# An antibody Fv against a PqqD family protein

The target, a PqqD family protein from Knoellia sinensis: MMFRVPDSVAYDVIEADSDHGIGSQAGAAETVYLLSLPDGVPLVLSGMGAILWLLAAEGVTDVASAVASATGESVGSIEPLIRDYLESLVADGLLEHRPV

The starting Fv: VH: QVQLVQSGAEVKKPGASVKLSCKASGFTFTNSIISWVRQAPGQGLEWMGEIFVDDGNTNYAQKFQGRVTITADTSTSTAYMELSSLRSEDTAVYYCAREEIKGTKPGFYMYIPGFDSWGQGTLVTVSS VL: DIQMTQSPSSLSASVGDKVTITCHASQGVMKALAWYQQKPGKAPKPLIYAASRLQSGVPSRFSGGGSGADYTLTISSLQPEDFATYYCQQGYDIPYTFGQGTKVEIK

In silico complex, binder last:
Amino acid sequence: MMFRVPDSVAYDVIEADSDHGIGSQAGAAETVYLLSLPDGVPLVLSGMGAILWLLAAEGVTDVASAVASATGESVGSIEPLIRDYLESLVADGLLEHRPV
Amino acid sequence: QVQLVQSGAEVKKPGASVKLSCKASGFTFTNSIISWVRQAPGQGLEWMGEIFVDDGNTNYAQKFQGRVTITADTSTSTAYMELSSLRSEDTAVYYCAREEIKGTKPGFYMYIPGFDSWGQGTLVTVSS
Amino acid sequence: DIQMTQSPSSLSASVGDKVTITCHASQGVMKALAWYQQKPGKAPKPLIYAASRLQSGVPSRFSGGGSGADYTLTISSLQPEDFATYYCQQGYDIPYTFGQGTKVEIK
């Protein structure tokens, strides 16, 4: 399952600034701002949602396998959640399917 | 109807702490980001920090880092902000404000930026 | 931090006038830009989100526009209930920051 960023989607990645949150250890390392052109509203992804979009946007061949390898989770346990999330982003026009 | 109802006015001495509350109703509390924003008399608005209610994740403005703690109690649908080591320049009206999380899955935060609901404000006066 | 500068700081206008307030961010904010109305002794009231989208219940005489670093709030025909202070706010990067405010007075 492979994805790419549609040409109509502008995005920016804002790295979490560790100096901002010295008293907080929770939260996303990165935040993703998405804007569908020409008339979309800004949409913010953070937490796991940002990580999954970034992996998909980079063209990772199998996002669920990549996450499973990084976290030690079984692919079978996380794949349905990741698939449903990424397909919801496709339905919203924030990702598109890419021919293998 | 979305509502944020804040605790009553406080008078404090320099060096003390204050803990304010913000009770939510009319929406799913765990589908929100609650921010605290203050306004000194005759001044503009200053964002202090936020909490992602679902997992308790917080971000604070650097200016308040080390003095501010934002928490949430999902059993009472109430957010809290505690500010310590109070000084006279901390005299302000403190607001809680909400951003709605649009996602359907825990930890997969998706939202449109901007505060769509504000509490009525709580005056904190710091004087000797 | 992203600095938000509003112009003008204050203005006086007559009922029925068109009023335009500008908001300049020190960097682009990708339309993560909101406008609030605040009357004395009251909490801010949301007017505009996403630069141009009207909050529910806000009269259609209010509109927003802009992109990148430069945004506007327009009141097409000023009404007596519109005297207030108006704030822009960027929701792009923490700390979220507000403009210094524009006080609108009715002649």

Numbering is sequential along each chain. Antibody residues are marked VH or VL, and unmarked residues belong to the target.

The site has three parts. The target strand from Leu43 to Ser46 pairs with CDR-H3, through backbone hydrogen bonds from VH Tyr109 to Ser46 and VH Tyr111 to Val44. A helical patch of Met48, Leu52 and Tyr85 receives VH Phe108. The VL loops cover a surface that includes Asp12, Ile14, Tyr33, Val41 and Pro42.

Every structure and binding outcome here is computed, and none is measured. Each mutant is compared with the template, the best design up to that point.

## CDR-L3 and CDR-H2

The VL Gly91Leu mutant looks, in prediction, like a better binder than the starting Fv. Its backbone hydrogen bond to Tyr33 persists. VL Ala32 now rests against Tyr33, while VL Arg53 loses a hydrogen bond to the Asp39 backbone. Leucine adds no contact itself, so it may help by steadying the loop. This mutant becomes the template.

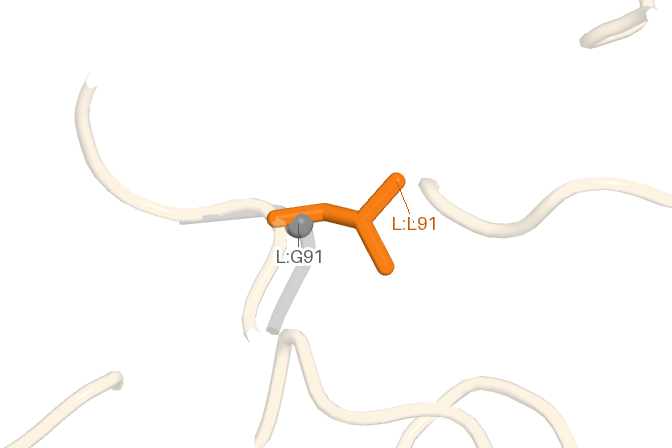
VL Gly91Leu, with the old residue gray and the new orange; target residues, blue in close-ups, are too distant to appear here. Dashes in these pictures mark polar contacts in a single prediction; the text counts only contacts that most of the models share.

With VH Phe52Tyr, VH Glu99Thr and VL Ile94Pro, the predicted strength of binding grows. The new hydroxyl at VH 52 turns a glancing contact with Ser46 into a hydrogen bond. VL Pro94 just reaches Ile14, and VH 99 has no stable contact before or after. No one mutation can take the credit, and all three are carried forward.

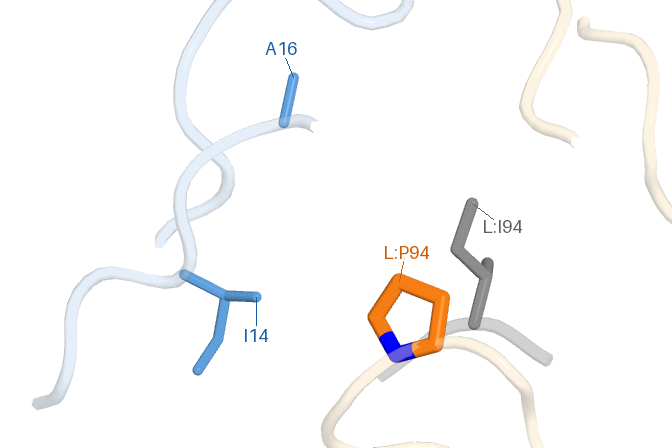
VL Ile94Pro with target Ile14 and Ala16.

## The helical patch and CDR-L1

For VH Gly56Leu, VH Phe108Pro and VL Met30Asp, the model gives greatly impaired binding. The mutant cannot be placed reliably, so only the old contacts guide us. VH Gly56 has no stable partner, but VH Phe108 sits on the helical patch, and VL Met30 lies against Ala10, Tyr11, Tyr33 and Leu35. Removing the ring and putting a charge on a largely nonpolar surface could each be costly. The template stays.

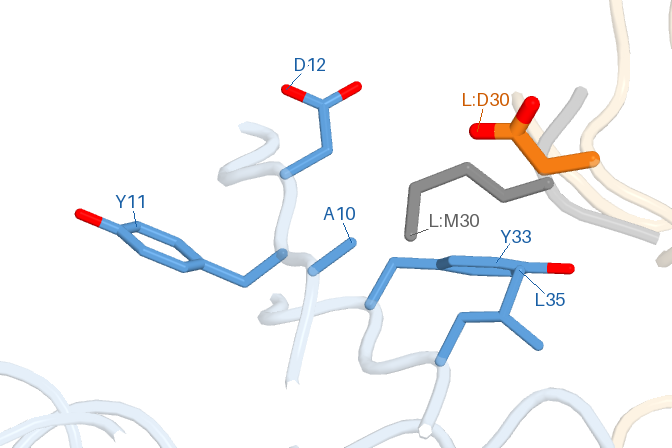
VL Met30Asp with target Ala10, Tyr11, Asp12, Tyr33 and Leu35.

The mutant with VH Gly56Ala and VH Gly107Thr is predicted to be a worse binder than the template. VH 56 still makes no lasting contact, and VH 107 keeps its backbone hydrogen bond with Met48. The contacts do not explain the decline, though either position may need a backbone shape that favors glycine. Neither mutation is kept.

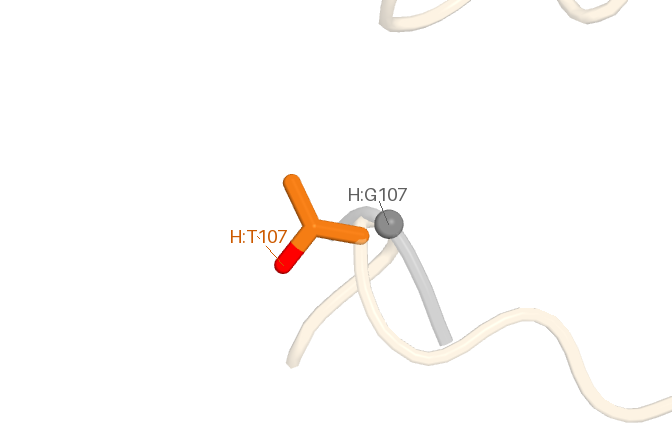
VH Gly107Thr, with no target residue near enough to draw.

## The paired strand and the surface around Pro42

With VH Tyr111Ile and VL Asp93Asn, computed binding strength shrinks sharply. VH Ile111 retains both the backbone bond and the packing with Val44. VL Asn93 grazes Tyr33 as well as Ile14, and VH Ile112 gains contact with Leu43. Nothing here accounts for so large a drop, although a flat ring may cover the strand better than a branched side chain. The template stands.

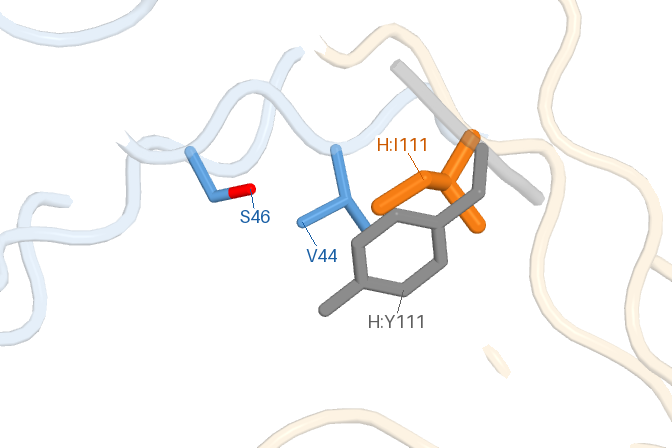
VH Tyr111Ile with target Val44 and Ser46.

The prediction for VH Tyr52Asn with VH Tyr111Arg is severely impaired binding. In the template these tyrosines hydrogen-bond to Ser46 and lie against Val44, respectively, whereas the mutant yields no trustworthy complex. Charged arginine may suit the valine surface poorly, but the two effects cannot be separated here. The pair is discarded.

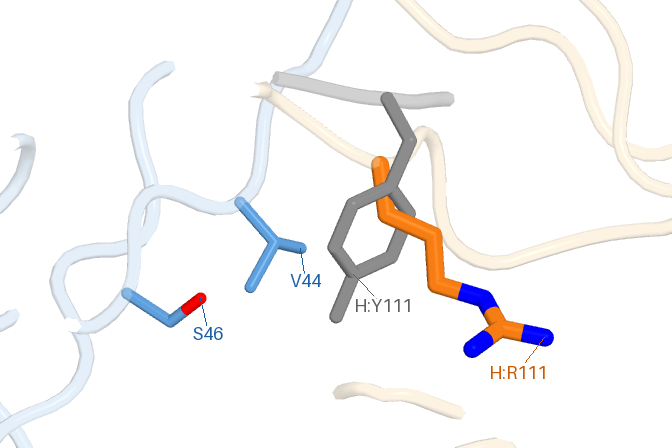
VH Tyr111Arg with target Val44 and Ser46.

VH Gly114Tyr looks, as modelled, like neither a better nor a worse binder than the template. Neither residue holds a contact with the target, so the added ring apparently finds nothing to engage. Glycine stays.

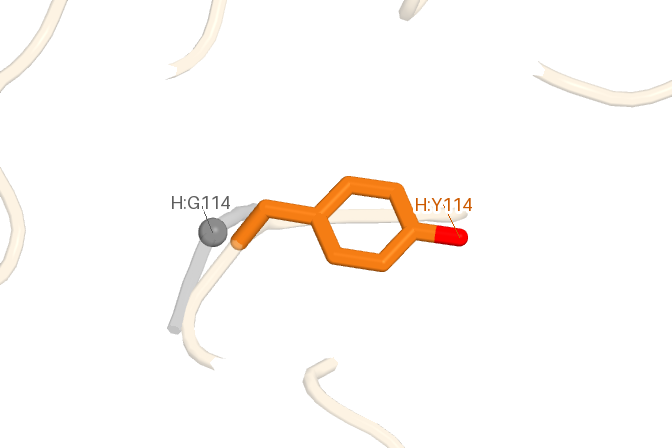
VH Gly114Tyr, with no target residue in drawing range.

For VL Lys31Trp, the expected strength of binding falls steeply. Tryptophan keeps lysine's contact with Pro42 and adds Leu35, but neighboring VL Met30 loses its packing on Tyr33. The bulky ring may disturb that neighbor, and losing the positive charge near Asp39 could also matter. An added contact need not be a net gain, and lysine is retained.

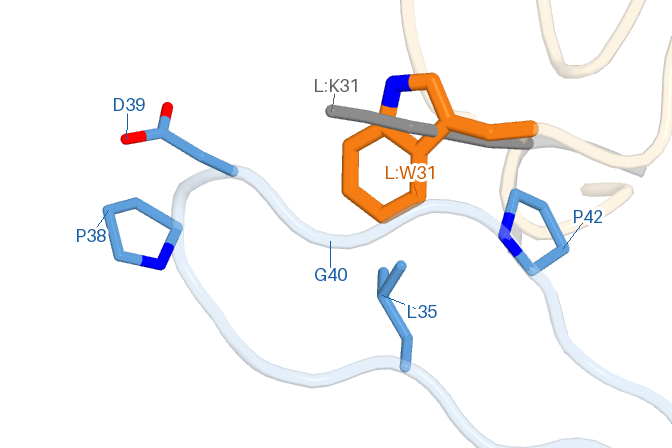
VL Lys31Trp with target Leu35, Pro38, Asp39, Gly40 and Pro42.

For VH Gly56Asp with VH Tyr111Glu, the model returns much weaker binding, and no dependable placement of the Fv. Of the two original residues, only VH Tyr111 steadily engages the target, at Val44. Glutamate would be a poor partner for that nonpolar side chain, and two added negative charges may be unwelcome on an acidic target. The template is unchanged.

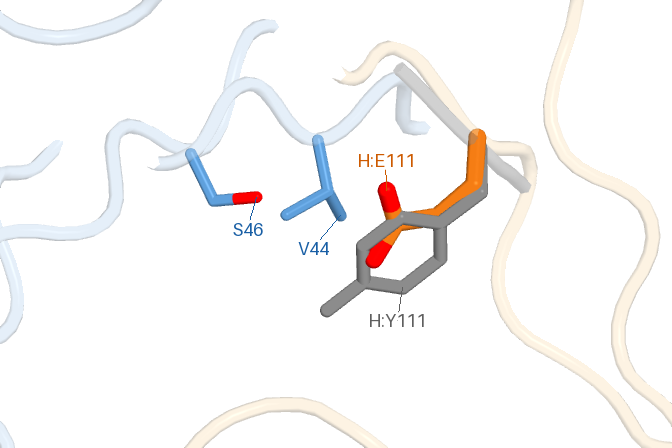
VH Tyr111Glu with target Val44 and Ser46.

## The rim of the interface

The mutant with VH Tyr52Asp, VL Leu91Pro and VL Asp93Ser is modelled as a far worse binder. The hydrogen bonds from VH 52 to Ser46 and VL 91 to Tyr33 disappear, as does the faint contact of VL 93 with Ile14. VL Lys31 leaves Pro42, although VH Pro113 gains Tyr33. Proline may distort CDR-L3, but its effect is not isolated. All three mutations are dropped.

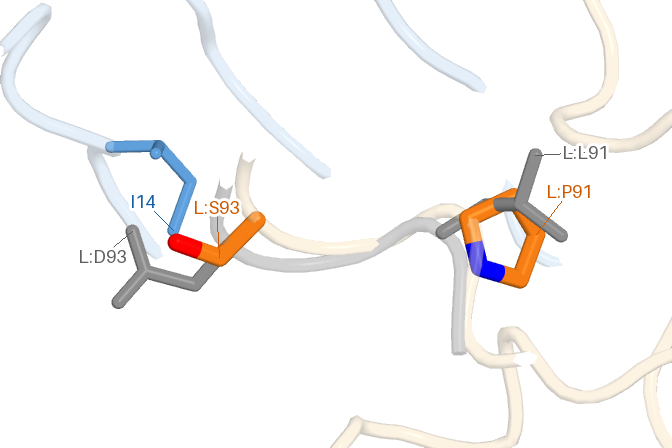
VL Asp93Ser and VL Leu91Pro with target Ile14.

With VH Gly103Ile and VH Gly114Ser, predicted binding strengthens. Neither position has a stable target contact before or after, yet VH Phe108 now also meets Gly49, and VL Ala32 meets Pro42. Replacing flexible glycines may help settle CDR-H3 in its bound shape. Both mutations enter the template.

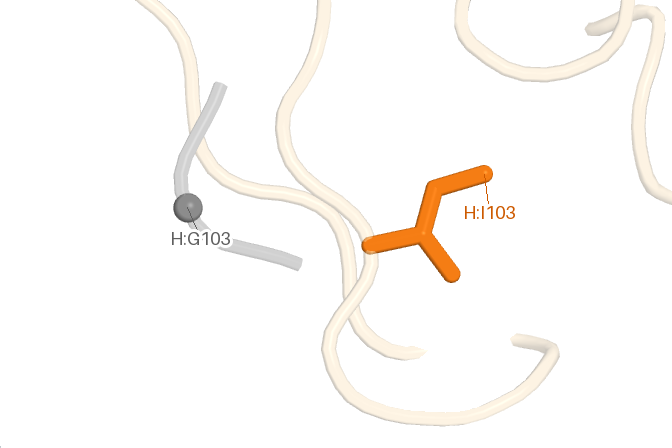
VH Gly103Ile, with the old binder overlaid on the new pose and no target residue close enough to show.

The computed result for VH Tyr52Asn, VH Asn57His and VH Lys105Gly is improved binding. VH 52 gives up its hydrogen bond and packing with Ser46, while VH His57 newly brushes Ala29. The contact with Leu81 passes from VH 105 to VH Pro106, and VH Tyr109 gains Gly47. All three are adopted, with their separate contributions unknown. The bond from VH 52 is evidently dispensable here, which points to VH Tyr111Arg as the likelier cause of the earlier loss involving VH Tyr52Asn.

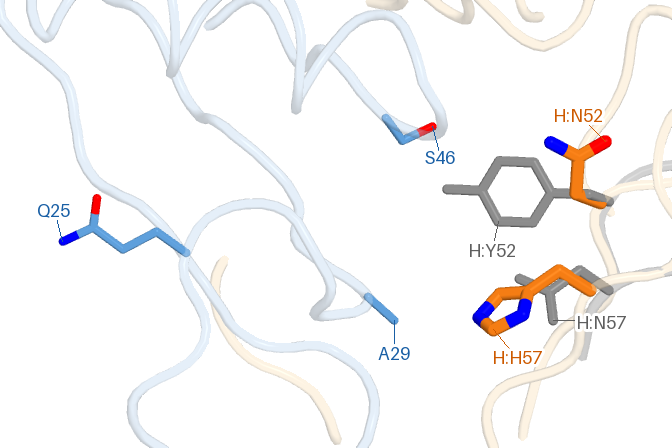
VH Tyr52Asn and VH Asn57His with target Gln25, Ala29 and Ser46.

## The CDR-H3 tip and the VL face

The mutant with VH Gly107Thr, VH Phe108Val and VH Tyr109Pro looks like a much worse binder in the model. VH Thr107 loses the backbone bond to Met48 and only skims Tyr85. VH Val108 keeps Tyr85 alone, where phenylalanine also covers Met48, Gly49, Leu52 and Leu81. VH Pro109 loses Ser46 and Gly47, merely grazing Val44 and Leu45. VH Pro106 also leaves Leu81, and VL Lys31 and VL Ala32 leave Pro42. Proline has no backbone NH to donate and valine has little reach, so both pairing and packing plausibly suffer. The template stays.

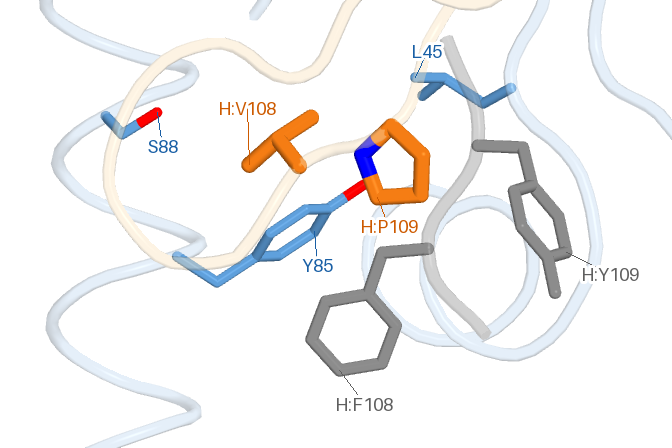
VH Phe108Val and VH Tyr109Pro with target Leu45, Tyr85 and Ser88, the old binder overlaid on the new pose.

With VL Ala50Phe and VL Asp93Tyr, modelled binding strength drops greatly. VL Phe50 adds Leu35 to alanine's partners, Val41 and Pro42. VL Tyr93 turns a slight contact with Ile14 into real packing and hydrogen-bonds to Ser18. However, the Fv shifts on the target: VL Met30 gains a backbone hydrogen bond to Tyr33 and VL Ala32 rests on that residue, while VL Lys31 loses Leu35 and Pro42, and VH Tyr109 loses Gly47. The larger rings may gain local contacts at the expense of overall fit. Neither is kept.

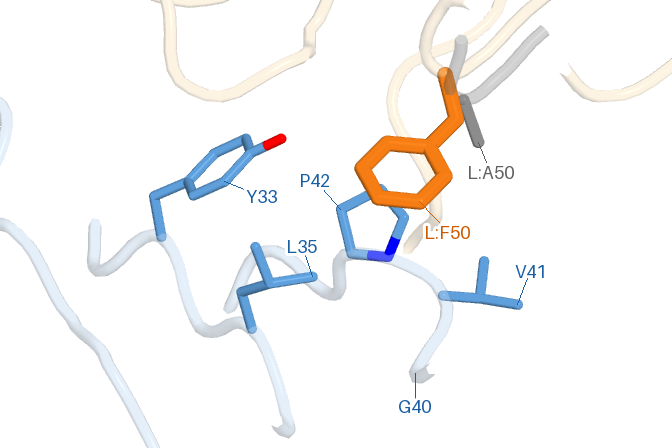
VL Ala50Phe with target Tyr33, Leu35, Gly40, Val41 and Pro42.

For VH Tyr109Leu, the model predicts strongly impaired binding. The backbone bond to Ser46 survives, but packing on Ser46 and Gly47 is lost. VH Phe108 also loses Gly49, and VL Ala32 loses Pro42. This single mutation suggests that backbone pairing is not enough, and that the tyrosine ring helps seat the loop. Tyrosine remains.

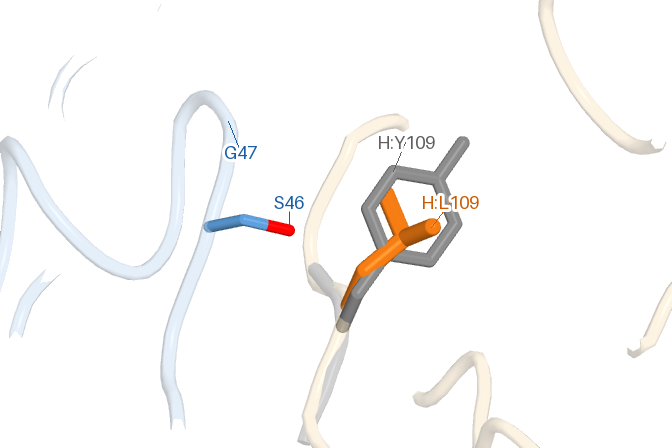
VH Tyr109Leu with target Ser46 and Gly47.

## The whole interface

The best design overall is the template formed by adding VH Tyr52Asn, VH Asn57His and VH Lys105Gly, and it is predicted to bind far better than the starting Fv. Relative to that start, its VH carries Phe52Asn, Asn57His, Glu99Thr, Gly103Ile, Lys105Gly and Gly114Ser, and its VL carries Gly91Leu and Ile94Pro.

Its sequence: VH: QVQLVQSGAEVKKPGASVKLSCKASGFTFTNSIISWVRQAPGQGLEWMGEINVDDGHTNYAQKFQGRVTITADTSTSTAYMELSSLRSEDTAVYYCARTEIKITGPGFYMYIPSFDSWGQGTLVTVSS VL: DIQMTQSPSSLSASVGDKVTITCHASQGVMKALAWYQQKPGKAPKPLIYAASRLQSGVPSRFSGGGSGADYTLTISSLQPEDFATYYCQQLYDPPYTFGQGTKVEIK

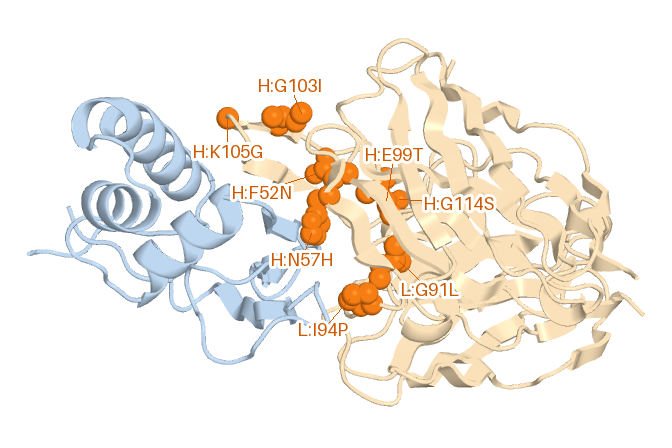
The final complex, with the target pale blue, the binder pale orange and side chains that differ from the start as orange spheres.

The predictions favor a CDR-H3 whose backbone pairs with Met48, Ser46 and Val44 through VH 107, 109 and 111. They favor glycine at VH 107, a large hydrophobic ring at VH 108 for the helical patch, and tyrosines at VH 109 and 111, although only VH 109 among these is tested alone. In VL, the favored design has nonpolar Met30, slender Lys31, small Ala50 and Leu91, with the unvaried VL Tyr92 engaging Asp12, Ile14 and Tyr33.

Predicted gains come from changes around this core, often at positions with little direct contact. The predictions argue against tryptophan at VL 31 and leucine at VH 109. Less certainly, since these come in combination, they also disfavor replacing VH Gly56 or VL Asp93, adding bulk at VL 50, placing charge at VL 30 or VH 111, and putting proline in the segments whose backbone bonds to the target.